The target is an anti-sigma factor antagonist from Mycobacteriaceae.

Target sequence: MKLTLSVHSSAHAARVRVVGDLDYGTAGLLVDTVSELLRDKGTLRDLHLDFTELAFCDSAGLSSLVRIHQRASAAGMHLHLDHRTPQLDRVLNITGLLEFLTTRPSAQESAESGASAESGESDIG

Starting minibinder sequence: MSDVEKAEKLVEEVEELAEKAEELVEKGEADKVVEELRRQADELLMEAIDIAYRYDDDPDREELSSLFRDFGSKFIKVHRYIEELEEMSQ

Structure prediction before any mutation:
């Protein structure tokens, strides 16, 4: 169980590269790192989590992304889940979390009720 | 129990957990419960993942997809209340 985080900040955005395993033993490190960024960088508008080198993510990992999204939203930031692996995309989608985690909280409320509510758009059934 | 019945039960259980968390917020009883609520939510998500990996091949996959969307929405409510409880305990 290893997780390495690299943080790069600019005036209005921060990027956290997430390398390795995001699981019950490591998820706390990610949450703590993001929470510190949210406290220390009050001018940030965008927070990017870069999953290019994510190797593994379990239920604790997914729960940590939900926690991060809520904290970023409370701080008025837009969370971006960049370069999600096919495995991460799949588990977020099949658990019903993908849409929540990839949309802006206020702007997407109307789009979600209008565009995705009908499900009939999904012919794949 | 079929996968649909298991998913329906998970939706009910996560809804019950969200209601429990909401009541604790309203009562202001944050101290002792945040980590237990997280543990319970994680367990429900782990069970949901286990079922959800099978549903692409399931003849009921559209119903399962709808149930897991409902699960996700309620799971997010659980975490919203947990964050509120955590703020109270600080």
């Amino acid at each position: 169980m290893k997780l390495t985080l690299s943080v790069h900040s600019s005036a209005h955005a921060a990027r956290v590269r997430v390398v390795g395993d995001l699981d019950y033993g490591t998820a706390g490190l990610l949450v703590d790192t993001v929470s510190e960024l949210l406290r220390d960088k009050g001018t940030l508008r965008d927070l990017h989590l870069d999953f290019t080198e994510l190797a593994f993510c379990d239920s604790a990992g997914l729960s940590s992304l939900v926690r991060i999204h809520q904290r970023a939203s409370a701080a008025g930031m837009h969370l971006h889940l960049d370069h999600r692996t096919p495995q991460l995309d799949r588990v977020l989608n099949i658990t019903g979390l993908l849409e929540f985690l990839t949309t802006r909280p206020s702007a997407q409320e109307s789009a979600e009720s209008g565009a995705s509510a009908e499900s009939g758009e999904s012919d794949i059934g | 129990m079929s996968d649909v019945e298991k998913a329906e039960k998970l939706v009910e259980e996560v809804e019950e957990l969200a209601e429990k968390a909401e009541e604790l917020v309203e009562k202001g009883e944050a101290d002792k419960v945040v980590e237990e609520l997280r543990r319970q939510a994680d367990e429900l998500l782990m069970e949901a993942i286990d079922i959800a990996y099978r549903y692409d091949d399931d003849p009921d996959r559209e119903e399962l997809s709808s149930l897991f969307r409902d699960f996700g929405s309620k799971f997010i409510k659980v975490h919203r209340y947990i964050e509120e409880l955590e703020e109270m305990s600080q």

All structures here are computed rather than measured, as is every verdict on whether a change strengthens binding, weakens it or leaves it alone.

How does a candidate carrying p.Arg38Leu + p.His79Leu compare with the starting binder?

Result: Predicted binding is stronger, and this candidate becomes the template. In binder helix 2, Arg38 sits close to the target's Arg67 and Arg71, so the neutral leucine probably relieves charge repulsion. In helix 3, His79 rests on target Val66 and Arg67, whereas Leu79 rests on Ser63 and Val66. Binder Glu86 also gains a salt bridge to target Arg67. Neither change can be credited alone.

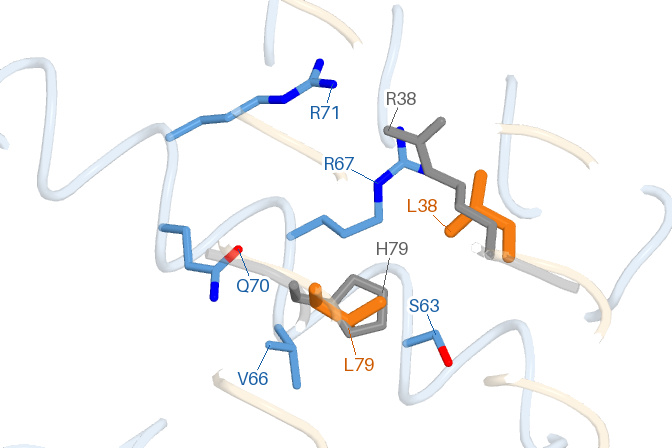
Binder changes p.Arg38Leu + p.His79Leu near target Ser63, Val66, Arg67 and Arg71, with old side chains gray, new ones orange and target residues blue. Throughout, dashed lines are the polar contacts of just the one model drawn; only those that persist from model to model count as bonds in the text.

What does p.Glu83Tyr, in helix 3, do to the template?

Result: Computed binding goes down sharply. Binder Glu83 lies against target Arg71 and forms a salt bridge with it. Tyrosine settles against target Arg67 and Gln70 instead, and this uncharged contact seems a poor substitute for the ion pair.

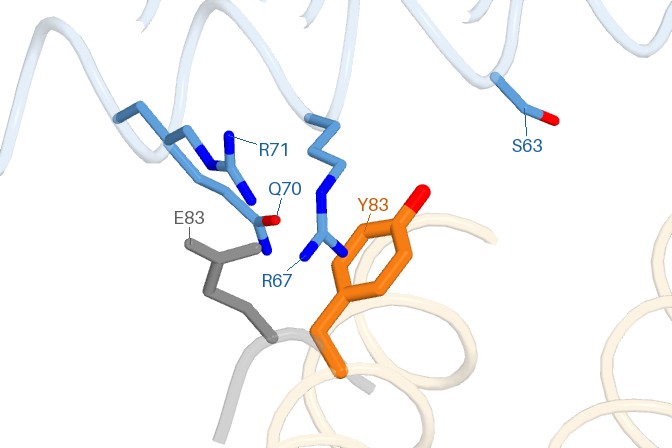
Binder change p.Glu83Tyr beside target Arg67, Gln70 and Arg71.

What happens with p.Glu83Lys at the same position?

Result: The predicted loss is large. The salt bridge to target Arg71 disappears, the lysine only grazes target Ser73, and the binder shifts its pose. A positive charge is probably unwelcome beside the target's arginines. With the tyrosine result, this points to a need for an acidic side chain here.

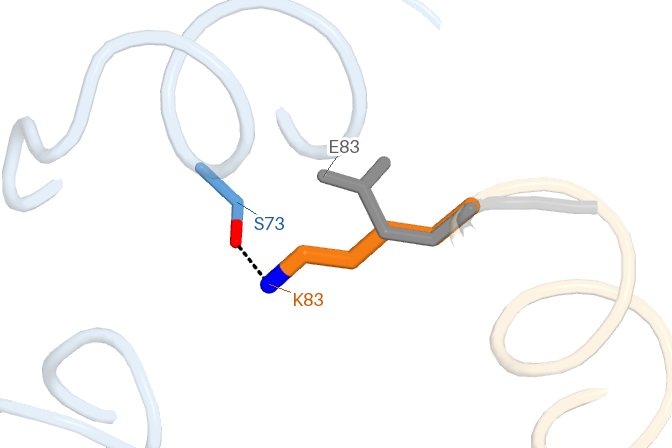
Binder change p.Glu83Lys with target Ser73, the old binder overlaid on the new pose.

How does the template respond to p.Leu38His?

Result: Predicted affinity is much lower. Histidine makes fuller contact with target Arg67 than the leucine does, but binder Glu86 loses its salt bridge to that arginine, and binder Asp42 its hydrogen bond to the backbone of target Ala60. The ring may disturb the neighbouring polar contacts.

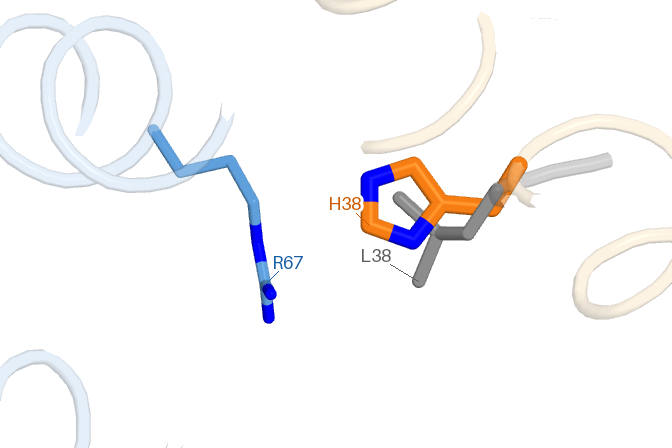
Binder change p.Leu38His next to target Arg67.

What is the effect of p.Leu45Glu + p.Phe75Asn?

Result: This candidate is predicted to bind far more weakly. Leu45, in binder helix 2, nestles against target Ser59, Leu62 and Thr95, while Phe75, in helix 3, lightly touches target Ser63, Val66 and Leu97. Both polar replacements make only glancing contact, and the pose moves. The pair probably strips away hydrophobic surface that suits this largely nonpolar patch.

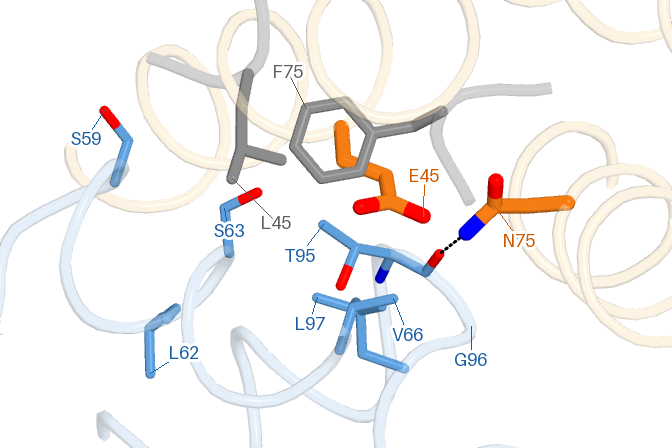
Binder changes p.Leu45Glu + p.Phe75Asn among target Ser59, Leu62, Val66, Thr95 and Leu97.

How does a candidate with p.Phe68Trp, in helix 3, fare?

Result: Computed binding goes down. Binder Phe68 skims target Ile94, Thr95 and Gly96. The larger tryptophan presses on Ile94, but binder Tyr53 loses its contact with target Val91. The extra bulk may cost more nearby than it gains locally.

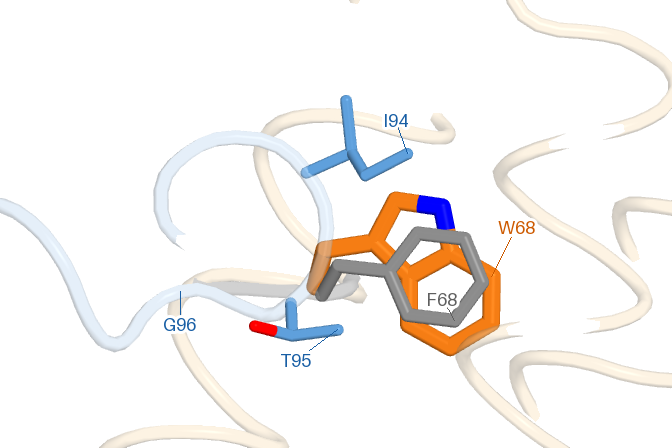
Binder change p.Phe68Trp near target Ile94, Thr95 and Gly96, the old binder overlaid on the new pose.

What follows from p.Leu38Tyr + p.Arg69Asn?

Result: Predicted binding is weaker. Binder Tyr38 leans on target Arg67 and hydrogen-bonds to it, while position 69, in helix 3, only brushes target Gly96 with either side chain. Binder Tyr53 again leaves target Val91. The changes cannot be separated, though neither ring tried at position 38 yields a better candidate than leucine.

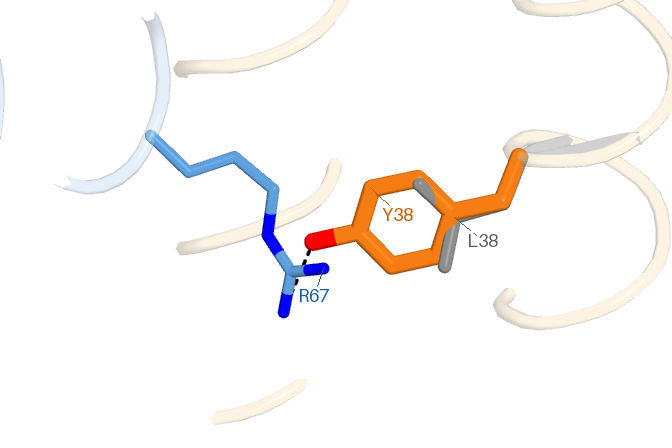
Binder change p.Leu38Tyr beside target Arg67, the old binder overlaid on the new pose.

What does p.Asp42Asn, in helix 2, do?

Result: Predicted affinity is higher, and this candidate is the new template. Binder Asp42 hydrogen-bonds to target Ser59 and to the backbone of Ala60. Asn42 makes a backbone hydrogen bond with Ser59, rests on Ala60 and hydrogen-bonds to Ser63, while binder Leu45 now reaches target Leu97. An amide can both donate and accept hydrogen bonds and is easier to bury than a charge, which may suit these small, neutral target residues.

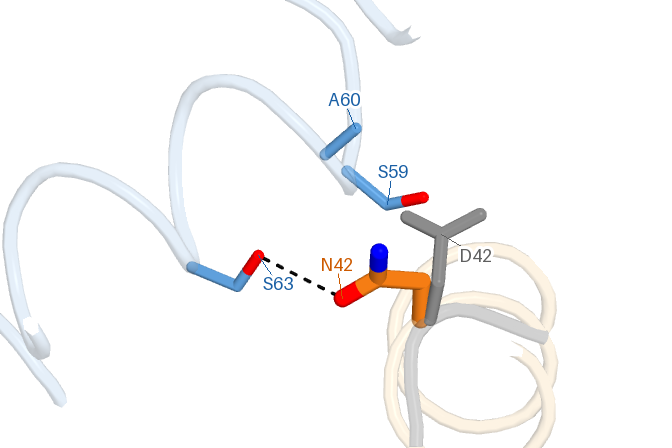
Binder change p.Asp42Asn with target Ser59, Ala60 and Ser63.

How does p.Leu45Pro + p.Met46Ile + p.Tyr53Met, all in helix 2, compare with this template?

Result: There is a predicted loss. Binder Pro45 keeps the leucine's contacts with target Ser59 and Leu62 but not those with Thr95 and Leu97. Position 46 stays marginal to target Ser59, and position 53 trades light contact with target Arg90 and Ile94 for packing on Gln87. Proline's short reach and tendency to distort helices make it a plausible cause, but it is not tested alone.

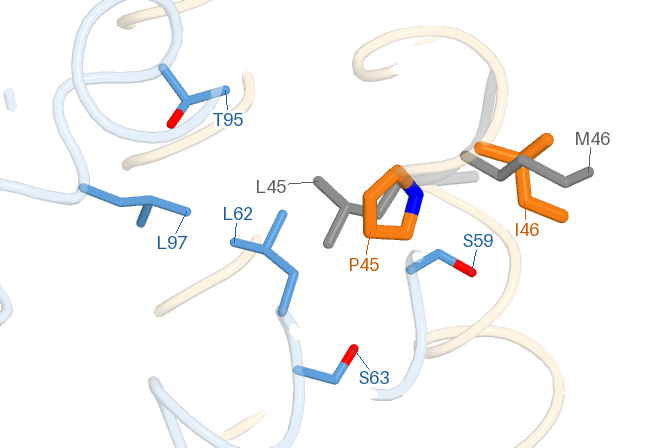
Binder changes p.Leu45Pro + p.Met46Ile near target Ser59, Leu62, Thr95 and Leu97.

What comes of p.Ile76Asp + p.Arg80Val + p.Glu83Lys in helix 3?

Result: Computed binding falls steeply, and the model cannot place the binder reliably. In the template, Ile76 sits against target Leu97 and Phe100 and has a backbone hydrogen bond with Gln70, while binder Arg80 is peripheral. Aspartate would bring a charge to that greasy surface. However, p.Glu83Lys already gives a large predicted loss alone, so the share of the other changes is unknown.

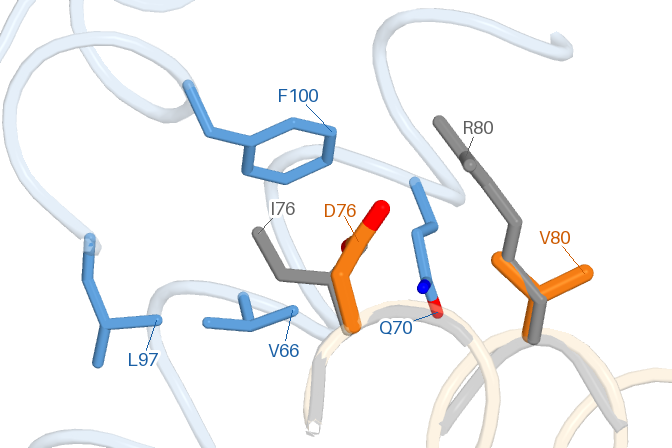
Binder changes p.Ile76Asp + p.Arg80Val near target Gln70, Leu97 and Phe100, overlaid on the template's pose.

How does the template take p.Leu45Gln + p.Phe68Leu + p.Ile76Met?

Result: Predicted affinity is far lower, with no dependable arrangement of the complex. All of these binder positions face the target's stretch from Ile94 to Phe100. Making position 45 polar while reshaping the others probably spoils the hydrophobic fit, though there are no new contacts to confirm this.

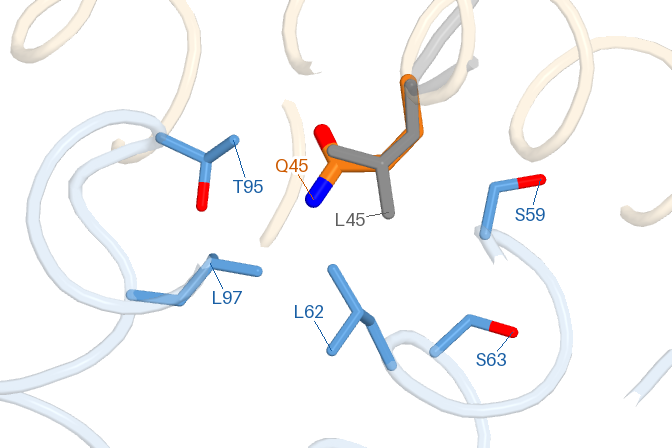
Binder change p.Leu45Gln near target Leu62, Thr95 and Leu97, overlaid on the template's pose.

What is the outcome of p.Tyr55Val + p.Asp56Glu + p.Glu86Tyr?

Result: Predicted binding is much weaker. At the end of binder helix 2, Tyr55 lies on target Ile94 and Asp56 forms a salt bridge with Arg90. Neither replacement holds a lasting contact, even though glutamate keeps the charge. In helix 3, Tyr86 gives up the glutamate's salt bridges to target Arg67 and Arg71. The pose shifts, probably because both ends of the interface loosen together.

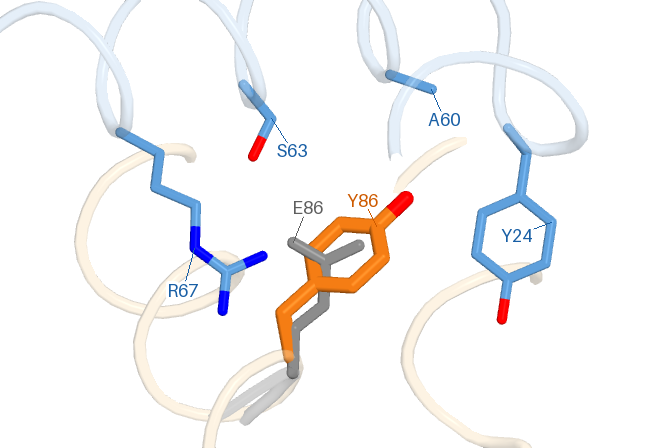
Binder change p.Glu86Tyr near target Ser63 and Arg67, the old binder overlaid on the new pose.

How does a candidate bearing p.Phe75Arg + p.Glu83Trp perform?

Result: It shows a large predicted loss, and its placement is uncertain. Binder Phe75 normally rests on target Ser63, where arginine might have to bury a charge. Tryptophan at position 83 cannot form the salt bridge to target Arg71. Either change could be responsible.

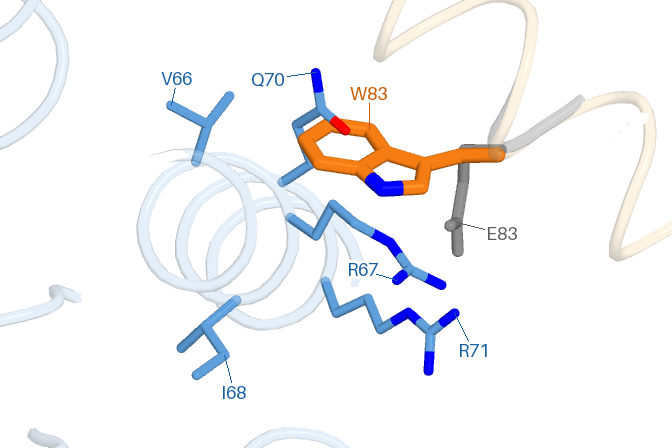
Binder change p.Glu83Trp near target Arg67, Gln70 and Arg71, overlaid on the template's pose.

What does p.Ser65Gly, in helix 3, do?

Result: Computed binding is essentially unchanged, and the template keeps its serine. Neither residue makes a persistent contact with the target, which probably explains the indifference.

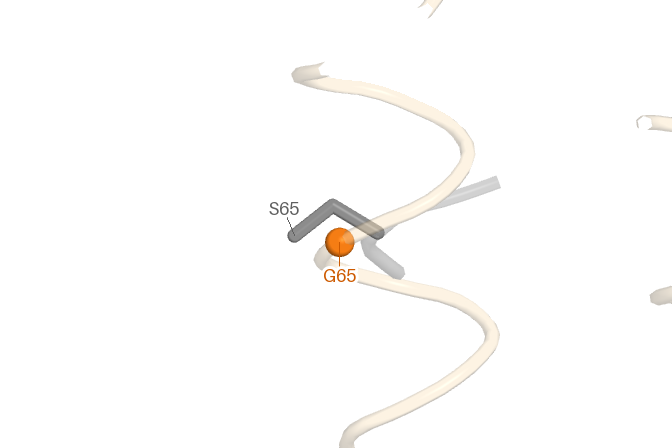
Binder change p.Ser65Gly, with no target residue near enough to draw.

What happens with p.Leu45Phe + p.Arg80Asp?

Result: Computed binding goes down a long way, and no trustworthy pose emerges. Phenylalanine is hydrophobic but may be too bulky for the space binder Leu45 fills among target Ser59, Leu62, Thr95 and Leu97. Binder Arg80 only skims target Gln70 and Phe100, yet reversing its charge could also contribute.

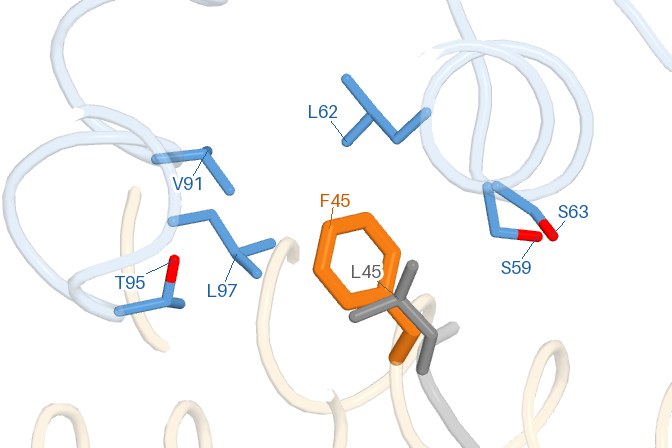
Binder change p.Leu45Phe among target Ser59, Leu62, Thr95 and Leu97.

How does p.Tyr53Asn + p.Gly72Ala + p.Arg80Gln compare with the template?

Result: This candidate is predicted to bind more tightly and takes over as the template. In binder helix 3, Ala72 sits against target Gly96, which the glycine only grazes. Its methyl group may fill a small gap, and alanine also favors helices. Binder Asn53 drops the tyrosine's faint contacts, Gln80 stays at the fringe near target Gln70, and Leu45 loses its contact with target Thr95. Which change drives the predicted gain is unresolved.

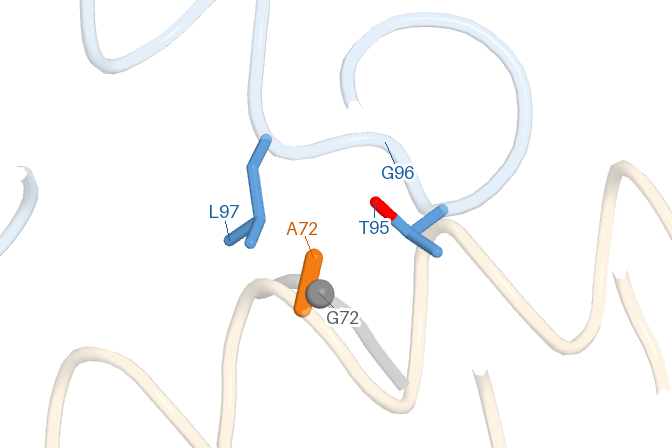
Binder change p.Gly72Ala beside target Thr95, Gly96 and Leu97.

What effect does p.Met46Asp have on this template?

Result: Predicted affinity is lower. Binder Asp46 hydrogen-bonds to target Ser59, which the methionine merely brushes, and binder Asn53 gains a hydrogen bond to target Arg90. However, binder Ile49 comes away from target Leu62, and binder Phe68 from target Ile94 and Thr95. The new polar contacts apparently fail to repay the lost packing.

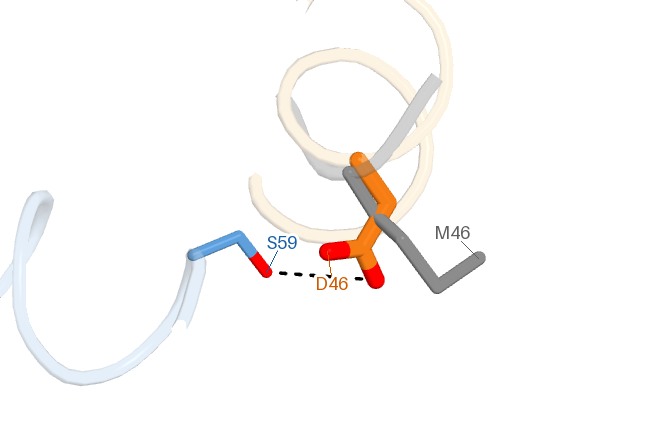
Binder change p.Met46Asp next to target Ser59.

What does p.Leu45Glu do on its own?

Result: Predicted binding is far weaker. The glutamate still meets target Ser59 and Leu62 but loses Leu97. The pose shifts, with binder Tyr55 and Phe68 both leaving target Ile94. This isolates position 45 and suggests that its hydrophobic surroundings tolerate a charge poorly.

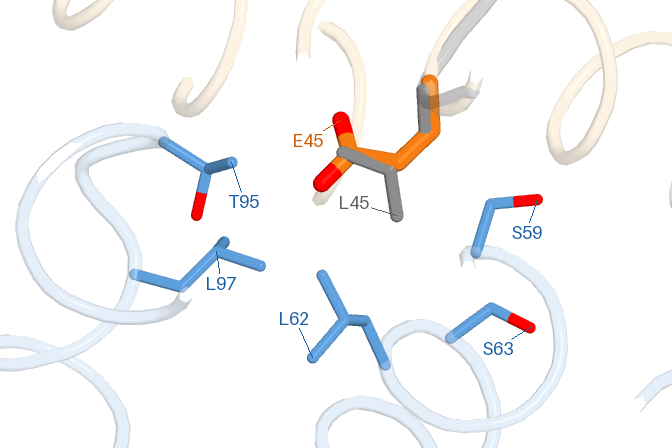
Binder change p.Leu45Glu among target Ser59, Leu62 and Leu97.

How does p.Val34Ile + p.Asn42Leu, in helix 2, fare?

Result: The predicted loss is large, and the model finds no convincing position for the binder. Val34 has no regular contact with the target, whereas Asn42 rests on target Tyr24 and Ala60 and hydrogen-bonds with Ser59 and Ser63. A leucine side chain cannot hydrogen-bond, making it the likelier cause, although the changes are not separated.

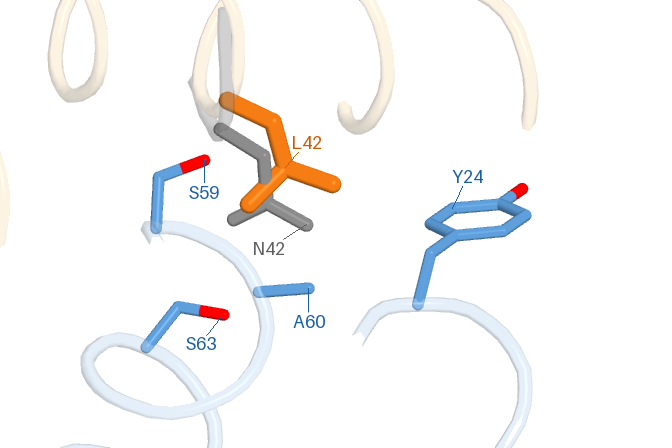
Binder change p.Asn42Leu near target Tyr24, Ser59, Ala60 and Ser63.

The best design overall carries p.Arg38Leu + p.Asp42Asn + p.Tyr53Asn + p.Gly72Ala + p.His79Leu + p.Arg80Gln. It is predicted to bind far more tightly than the starting binder, with a confidently modelled interface.

Final sequence: MSDVEKAEKLVEEVEELAEKAEELVEKGEADKVVEELLRQANELLMEAIDIANRYDDDPDREELSSLFRDFASKFIKVLQYIEELEEMSQ

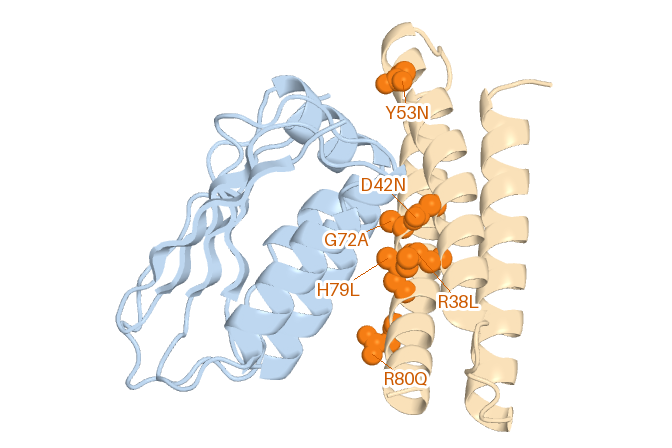
The final complex, with the target pale blue, the binder pale orange and side chains that differ from the start shown as orange spheres.

For this target, the predictions favor a hydrophobic centre formed by binder helices 2 and 3. Leu45 and Ile49 cover target Ser59 and Leu62, reaching Leu97 and Val91 respectively. Binder Ala52, Tyr55 and Phe68 gather around target Ile94, and a small alanine at 72 meets target Gly96. Binder Ile76 lies on target Leu97 and Phe100, while binder Phe75 and Leu79 cover target Ser63, the leucine extending to Val66 and Arg67. Some of these residues, including Ile49 and Ala52, are never varied, so their case rests on contacts alone.

Around that centre, the predictions favor a neutral amide at binder position 42, facing target Ser59 and Ser63, and leucine at 38, beside target Arg67. They also favor acids opposite the target's arginines: Glu83 for Arg71, Glu86 for Arg67 and Arg71, and Asp56 for Arg90.

They argue against positive charge near target Arg67 and Arg71, giving up the acid at binder position 83, rings at 38, tryptophan at 68 and aspartate at 46. Every candidate that replaces binder Leu45 shows a predicted loss, most clearly attributable in the case of glutamate. An added hydrogen bond or closer local contact is best avoided when it costs the packing or salt bridges around it.